Antibody variants against a DUF2442 domain-containing protein

An aspartate on an acidic strand, ringed by the starting antibody's CDR-H2 loop, marked the site on the target, a DUF2442 domain-containing protein from Spirochaetales. Every structure and effect on binding described here was computed, not measured.

Target sequence: MNFSKENAKAKSVWFDDYNMWISLIDGRQLSVPKSYFPSFENASQSDLQNYELSGNGIGIHWDSLDEDLYVPNLLMQDTSVSDEKKRA

Starting Fv: VH: QVQLVQSGAEVKKPGASVKVSCKASGYTFTSYSIHWVRQAPGQGLEWVGWITRFTGRTFYAQKFRGRVTMTRDTSISTAYMELSRLRSDDTAVYYCARQVGSGRFITITFDPWGRGTLVTVSS VL: QAVLTQPPSVSGAPGQRVTISCTGSSSNNLEDVSVHWYQQLPGTAPKLLIYENNKRPSGVPDRFSGSKSGTSASLAITGLQAEDEADYYCQSVLFSLKTVVFGGGTQLTVL

Co-folded model of the target and the binder:
Amino acid sequence: MNFSKENAKAKSVWFDDYNMWISLIDGRQLSVPKSYFPSFENASQSDLQNYELSGNGIGIHWDSLDEDLYVPNLLMQDTSVSDEKKRA
Amino acid sequence: QVQLVQSGAEVKKPGASVKVSCKASGYTFTSYSIHWVRQAPGQGLEWVGWITRFTGRTFYAQKFRGRVTMTRDTSISTAYMELSRLRSDDTAVYYCARQVGSGRFITITFDPWGRGTLVTVSS
Amino acid sequence: QAVLTQPPSVSGAPGQRVTISCTGSSSNNLEDVSVHWYQQLPGTAPKLLIYENNKRPSGVPDRFSGSKSGTSASLAITGLQAEDEADYYCQSVLFSLKTVVFGGGTQLTVL
């Protein structure tokens, strides 16, 4: 657990038309469809790039979009907590 | 001078619904999220959920999903919490609280709190 | 579940120092999140006492202080006074579930 949490830290974030891309501090890259996050759906590229990191990259925060991501959750690919179901 | 003024006490029967209001003054309402926290008699603080400042999205504690609805009317700087299918163990003081801090989830802090609204559910 | 553990009660004599602990769990170890403290006087709403681990809002005396180390946070009250008799709650978040969590509360009695 500690080792995956230590490796599950973002270095930078960028977006293409369909995905959010996250470079991790261990050199891996993660892609996640923007459609997983309604807060990104109508956001400008300027808003999408206006993020801050916390905990040396364990958290990614978009203040203007009211969005906060816990990077280990993205690597676990749906750990049973139903943020997606809460939106439905 | 920042204030959260809550609606008055309510007495309800089991199975009913209650809607508590929280009117903000002294600050720009849409710059801060509003949270709801309850406290049963003689018990501790229990987080119910929040409505976000910019998008108005809602997040509820698991225990209340399906029974709680949080809304707001930004034209009158007022947040609402509605709890349905009330049970006797929903008897509590319900507080609204303004989220302050950096706006990031990891630093969520509450200042100020409303004075609370007592909701009594009696059969 | 993600519970912050506080002692249910603490006591001290006027002028003494007391501390109140707030301990995370394996699921919420407090490492990458802030801890905040609230004072609740009898019959009143909670009041922000310490925020972001160790910061005091305007109007809170400097005899109240906070700290965080490892999985634990602490509120210290020095120069204990009768008016400090209240309930004290720590508060943080469980980031993985996007939820706010409170400690169970600590009743401070001034002897």

That aspartate was target Asp66. Antibody residues are labelled heavy or light, all others belong to the target, and numbering is sequential along each chain.

The first variant changed heavy Thr52 to Lys and heavy Phe105 to His. The threonine had hydrogen-bonded to Asp66, while the phenylalanine lay against Asp68 and bonded to it through the backbone. The pair was predicted to destabilize the complex strongly. The lysine formed a salt bridge with Asp68, but the histidine disengaged and the pose shifted. Heavy Phe54 lost Asp66 and heavy Arg57 lost Glu67, which probably outweighed the new bridge.

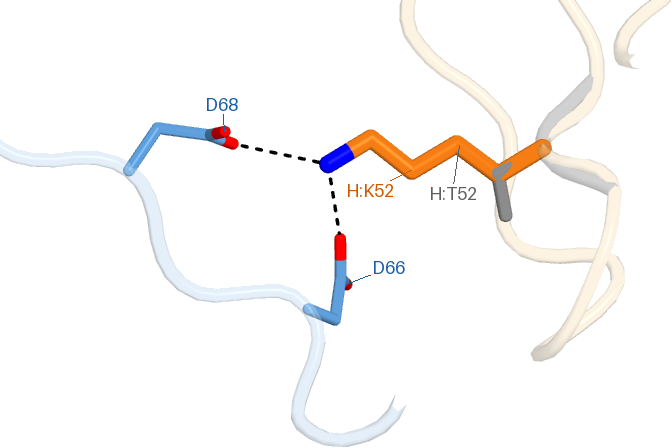
Heavy Thr52 (gray) to Lys (orange) beside target Asp66 and Asp68 (blue), with the old binder overlaid on the new pose. In every panel, a dashed line is a polar contact in that particular model; only those that persist from model to model count as bonds in the text.

Heavy Ser33, which had no lasting contact, went to Asp, and light Phe95, which rested on Gly59, His61, Asp68, Leu69 and Tyr70, went to Trp. Predicted affinity decreased. The tryptophan missed His61, the pose moved, and heavy Phe54 left Asp66. Either the larger ring or added negative charge near an acidic site could have been responsible.

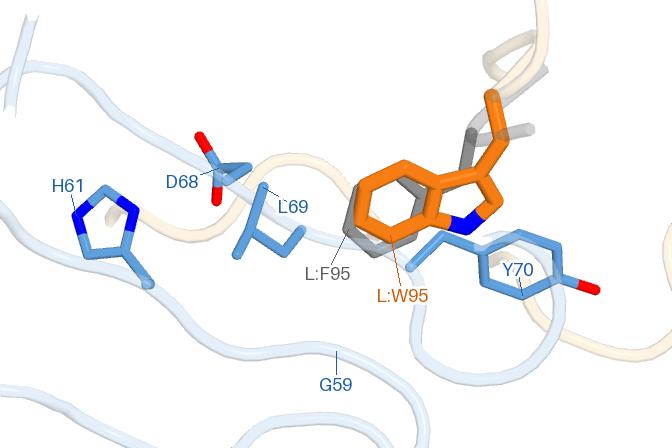
Light Phe95 to Trp, with target Gly59, His61, Asp68, Leu69 and Tyr70.

Heavy Thr52 to Ala, made alone, removed the hydroxyl that bonded to Asp66. This was predicted to be deleterious. Alanine still touched the aspartate, suggesting that the hydrogen bond itself mattered.

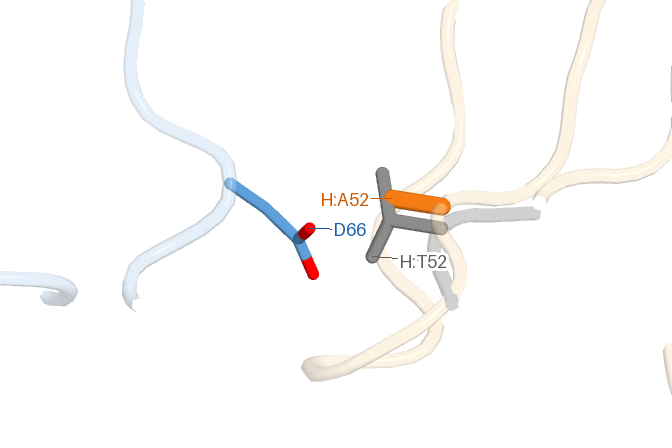
Heavy Thr52 to Ala, with target Asp66.

Heavy Thr55 to Trp came with heavy Gly103 to Phe. The threonine had hydrogen-bonded to Asp66 through side chain and backbone, and the glycine had grazed Asp63. The variant was predicted to be harmful. The rings settled against those same aspartates, and tryptophan bonded to the Leu65 backbone, but the pose shifted. Added bulk or the missing hydroxyl may have been the cost.

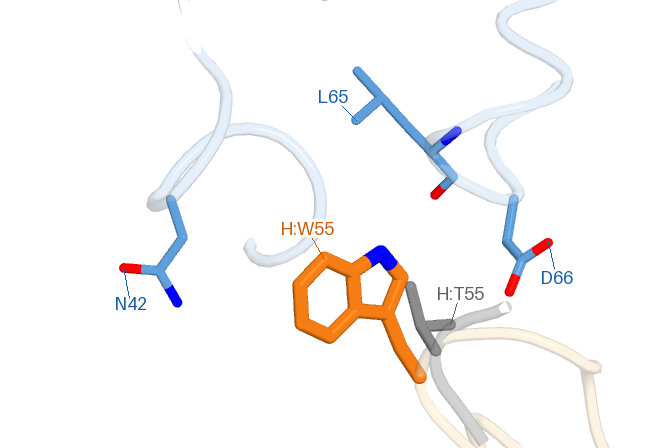
Heavy Thr55 to Trp, with target Asn42, Leu65 and Asp66.

Next came heavy Phe54 to His and light Leu97 to His. The phenylalanine had covered Asp63, Ser64 and Asp66, whereas the leucine only brushed Lys86. Predicted affinity increased, and this became the parent sequence. Heavy His54 added a hydrogen bond to the Asp63 backbone, while light His97 found no stable partner. A polar ring plausibly suited this acidic patch, though neither change was tested alone.

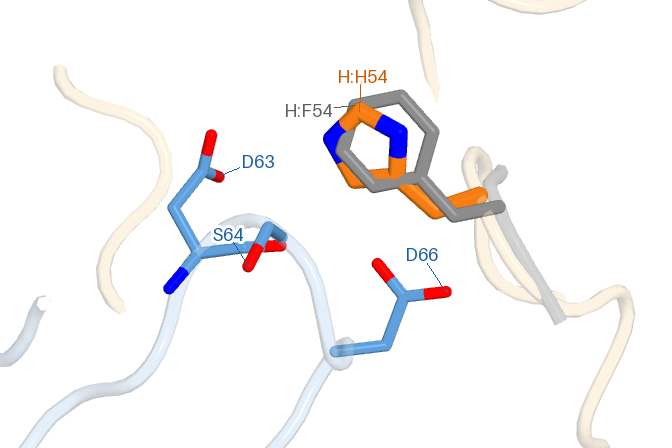
Heavy Phe54 to His, with target Asp63, Ser64 and Asp66.

Heavy Gly56, at the fringe of Asp66, was changed to Asn. The change was predicted to be neutral and was not kept. Asparagine stayed peripheral, and heavy His54 lost its bond to the Asp63 backbone, so that bond alone seemed not to be decisive.

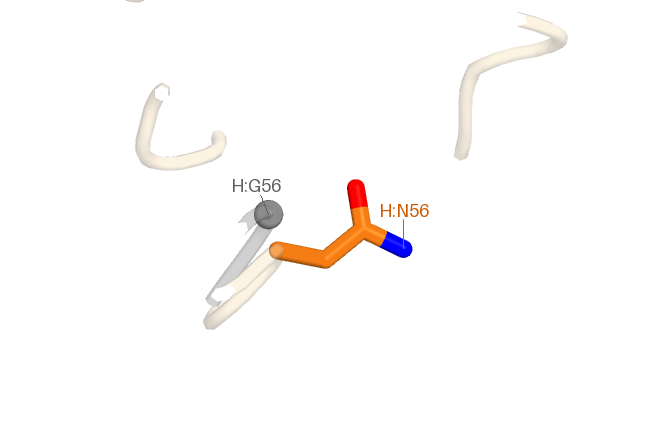
Heavy Gly56 to Asn, with no target residue near enough to draw.

Heavy His54 to Ile and light Phe95 to Trp replaced the histidine bonded to Asp63 and the ring spanning Gly59 and Tyr70. Together they were predicted to be damaging. Isoleucine, lacking a polar side chain, gave up the Asp63 backbone to heavy Arg53, and tryptophan kept the old ring's partners. The contacts did not clearly explain the loss.

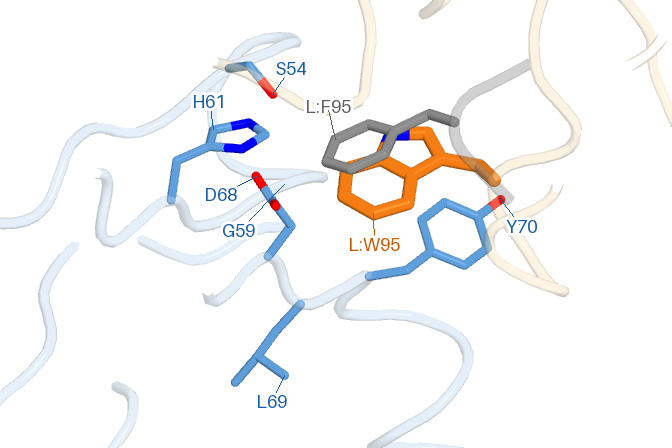
Light Phe95 to Trp, with target Gly59, His61, Asp68 and Tyr70.

Heavy Arg104, which leaned on His61, was shortened to Ser. This was predicted to stabilize the complex, and it joined the parent sequence. Serine still met His61, neighbouring heavy Gly103 gained a backbone hydrogen bond to that histidine, and light Asp32 formed a salt bridge with Lys9, although light Phe95 left His61. The smaller residue probably let CDR-H3 fit more comfortably.

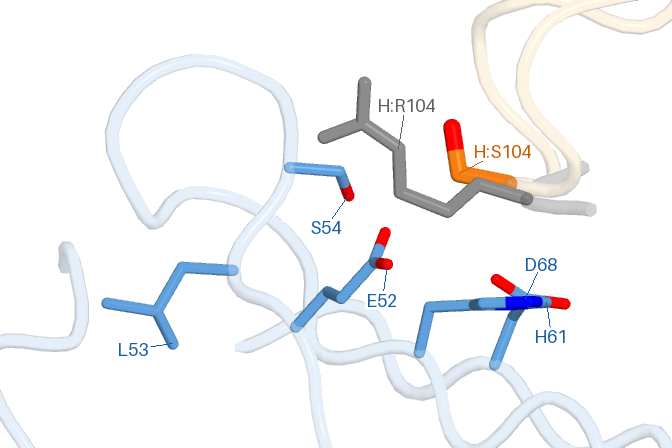
Heavy Arg104 to Ser, with target Glu52, Ser54, His61 and Asp68.

Heavy His54 to Asn was paired with light Phe95 to Trp. The histidine had engaged Asp63, Ser64 and Asp66, and the phenylalanine Gly59 and Asp68 through Tyr70. Predicted affinity fell. Asparagine hydrogen-bonded to Asp63 and Asp66 but no longer nestled against them. Tryptophan held its patch, yet adjacent light Ser96 lost Tyr70 and Asn73, possibly through crowding.

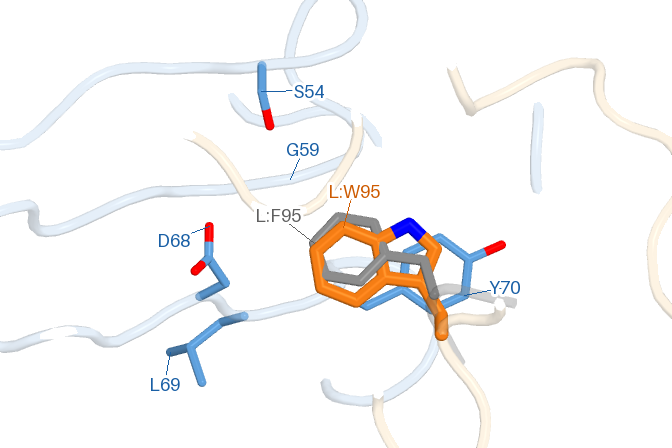
Light Phe95 to Trp, with target Gly59, Asp68, Leu69 and Tyr70.

Heavy His54 to Asn was then combined with heavy Ser104 to Arg, altering the residues against Asp63 and His61. The combination was predicted to be deleterious. Asparagine behaved as before. Arginine reached Glu52 in a salt bridge, but heavy Gly103 and heavy Phe105 lost their backbone bonds to His61 and Asp68, apparently a poor exchange.

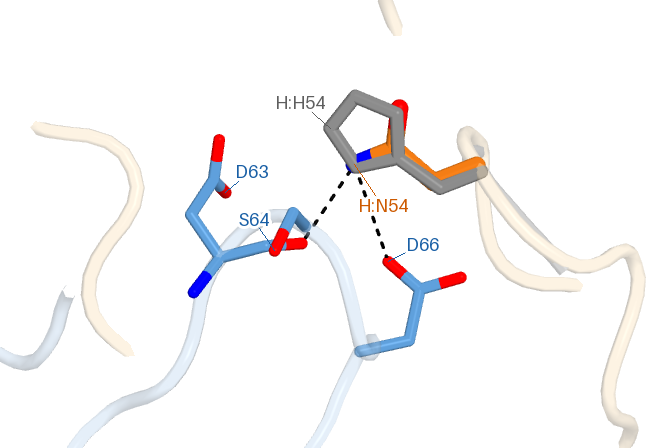
Heavy His54 to Asn, with target Asp63, Ser64 and Asp66.

Heavy Ser104 to Gly removed the side chain resting on His61. It was predicted to be tolerated, without gain, so serine stayed. Glycine only skimmed His61 and Asp68, and heavy Gly103 lost its bond to His61. Small size therefore seemed a likelier source of serine's advantage than that bond.

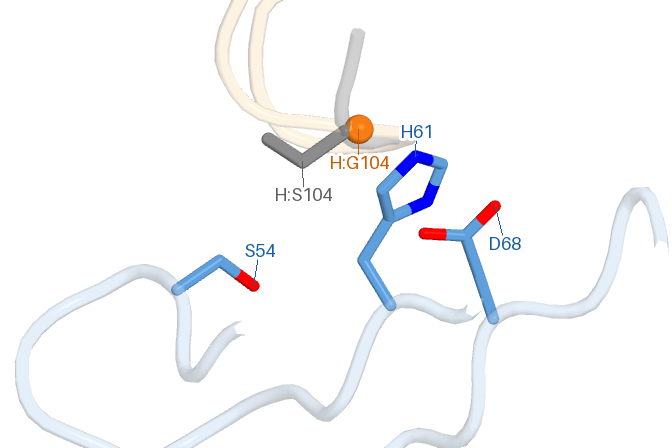
Heavy Ser104 to Gly, with target Ser54, His61 and Asp68.

Heavy Ser104 to Gln accompanied light Asp32 to Ala. The serine had touched His61, and the aspartate had paired with Lys9 while lying against Ile58. These changes were predicted to destabilize the complex. Glutamine bonded to Glu52, heavy Gly103 lost its His61 bond, and alanine scarcely reached Ile58. The longer side chain and the missing salt bridge were both plausible causes.

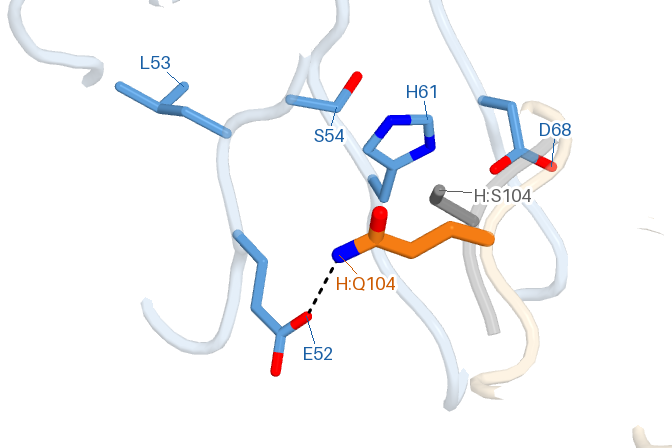
Heavy Ser104 to Gln, with target Glu52, Ser54, His61 and Asp68.

Heavy Phe105 to Asn and light Lys98 to His replaced residues that held Asp68, the lysine also forming a salt bridge with Glu67. Predicted affinity decreased sharply. Asparagine added a hydrogen bond to Asp68, but histidine lost Glu67 and hardly reached Asp68. Losing a long cation beside these acids probably hurt, though removing the phenyl ring may also have mattered.

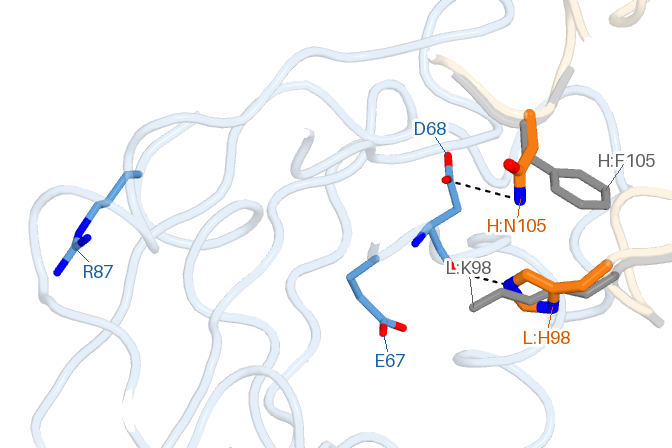
Light Lys98 to His and heavy Phe105 to Asn, with target Glu67, Asp68 and Arg87.

Heavy His54 went to Glu and light Asp32 to Asn. The former had contacted Asp63, Ser64 and Asp66, the latter Lys9 and Ile58. The result was predicted to be harmful. Glutamate retained only Asp66, and asparagine only Ile58. Repulsion among carboxylates and loss of the Lys9 salt bridge could each have contributed.

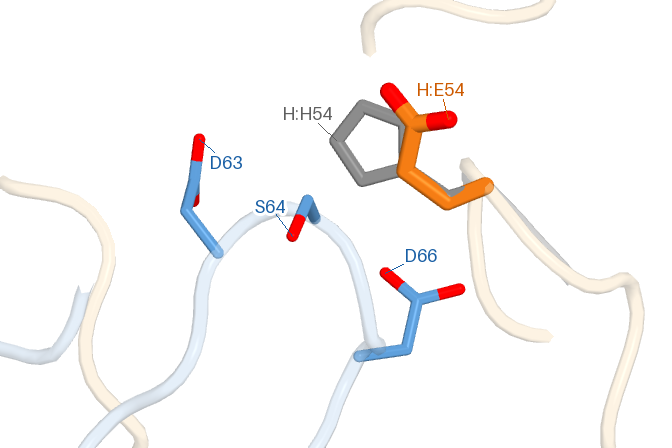
Heavy His54 to Glu, with target Asp63, Ser64 and Asp66.

Heavy Gly56 to Asn was tried again in the newer parent sequence, where glycine still just grazed Asp66. It was predicted to be harmless but no better, and was not carried forward. Heavy Thr55 gained contact with Leu65, while asparagine remained at the margin, probably explaining the lack of effect.

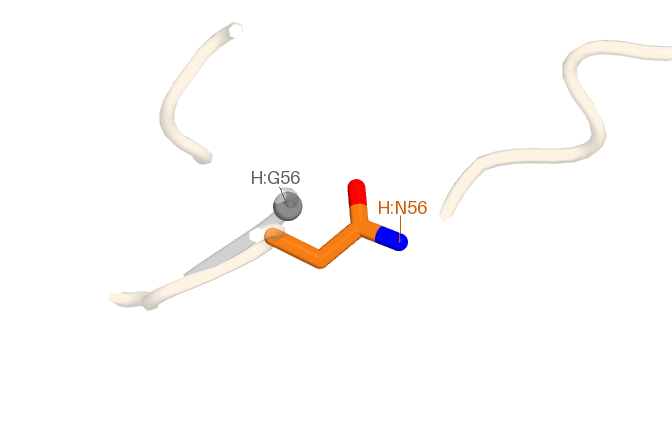
Heavy Gly56 to Asn, with no target residue close enough to show.

The best design carried heavy Phe54 to His, heavy Arg104 to Ser and light Leu97 to His. Its predicted binding was far better than that of the starting Fv, and its interface was modelled with confidence.

Final Fv: VH: QVQLVQSGAEVKKPGASVKVSCKASGYTFTSYSIHWVRQAPGQGLEWVGWITRHTGRTFYAQKFRGRVTMTRDTSISTAYMELSRLRSDDTAVYYCARQVGSGSFITITFDPWGRGTLVTVSS VL: QAVLTQPPSVSGAPGQRVTISCTGSSSNNLEDVSVHWYQQLPGTAPKLLIYENNKRPSGVPDRFSGSKSGTSASLAITGLQAEDEADYYCQSVLFSHKTVVFGGGTQLTVL

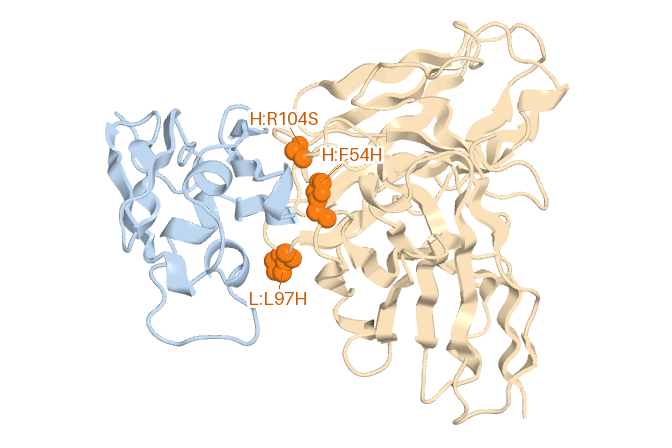
The final complex, with the target pale blue, the antibody pale orange and the changed side chains as orange spheres.

Overall, the predictions favored hydrogen-bond donors and positive charge along the target's acidic stretch: hydroxyls at heavy Thr52 and heavy Thr55 for Asp66, a polar ring at heavy His54, heavy Arg53 for Asp63, and heavy Arg57 and light Lys98 for Glu67. They also favored a small residue at heavy position 104 beside His61, phenyl rings at heavy Phe105 and light Phe95 around Asp68, and an acid at light Asp32 near Lys9, although most of these preferences rested on paired changes or contacts alone. They disfavored extra bulk around Asp66, an acid at heavy position 54, long side chains at heavy position 104 and tryptophan at light position 95.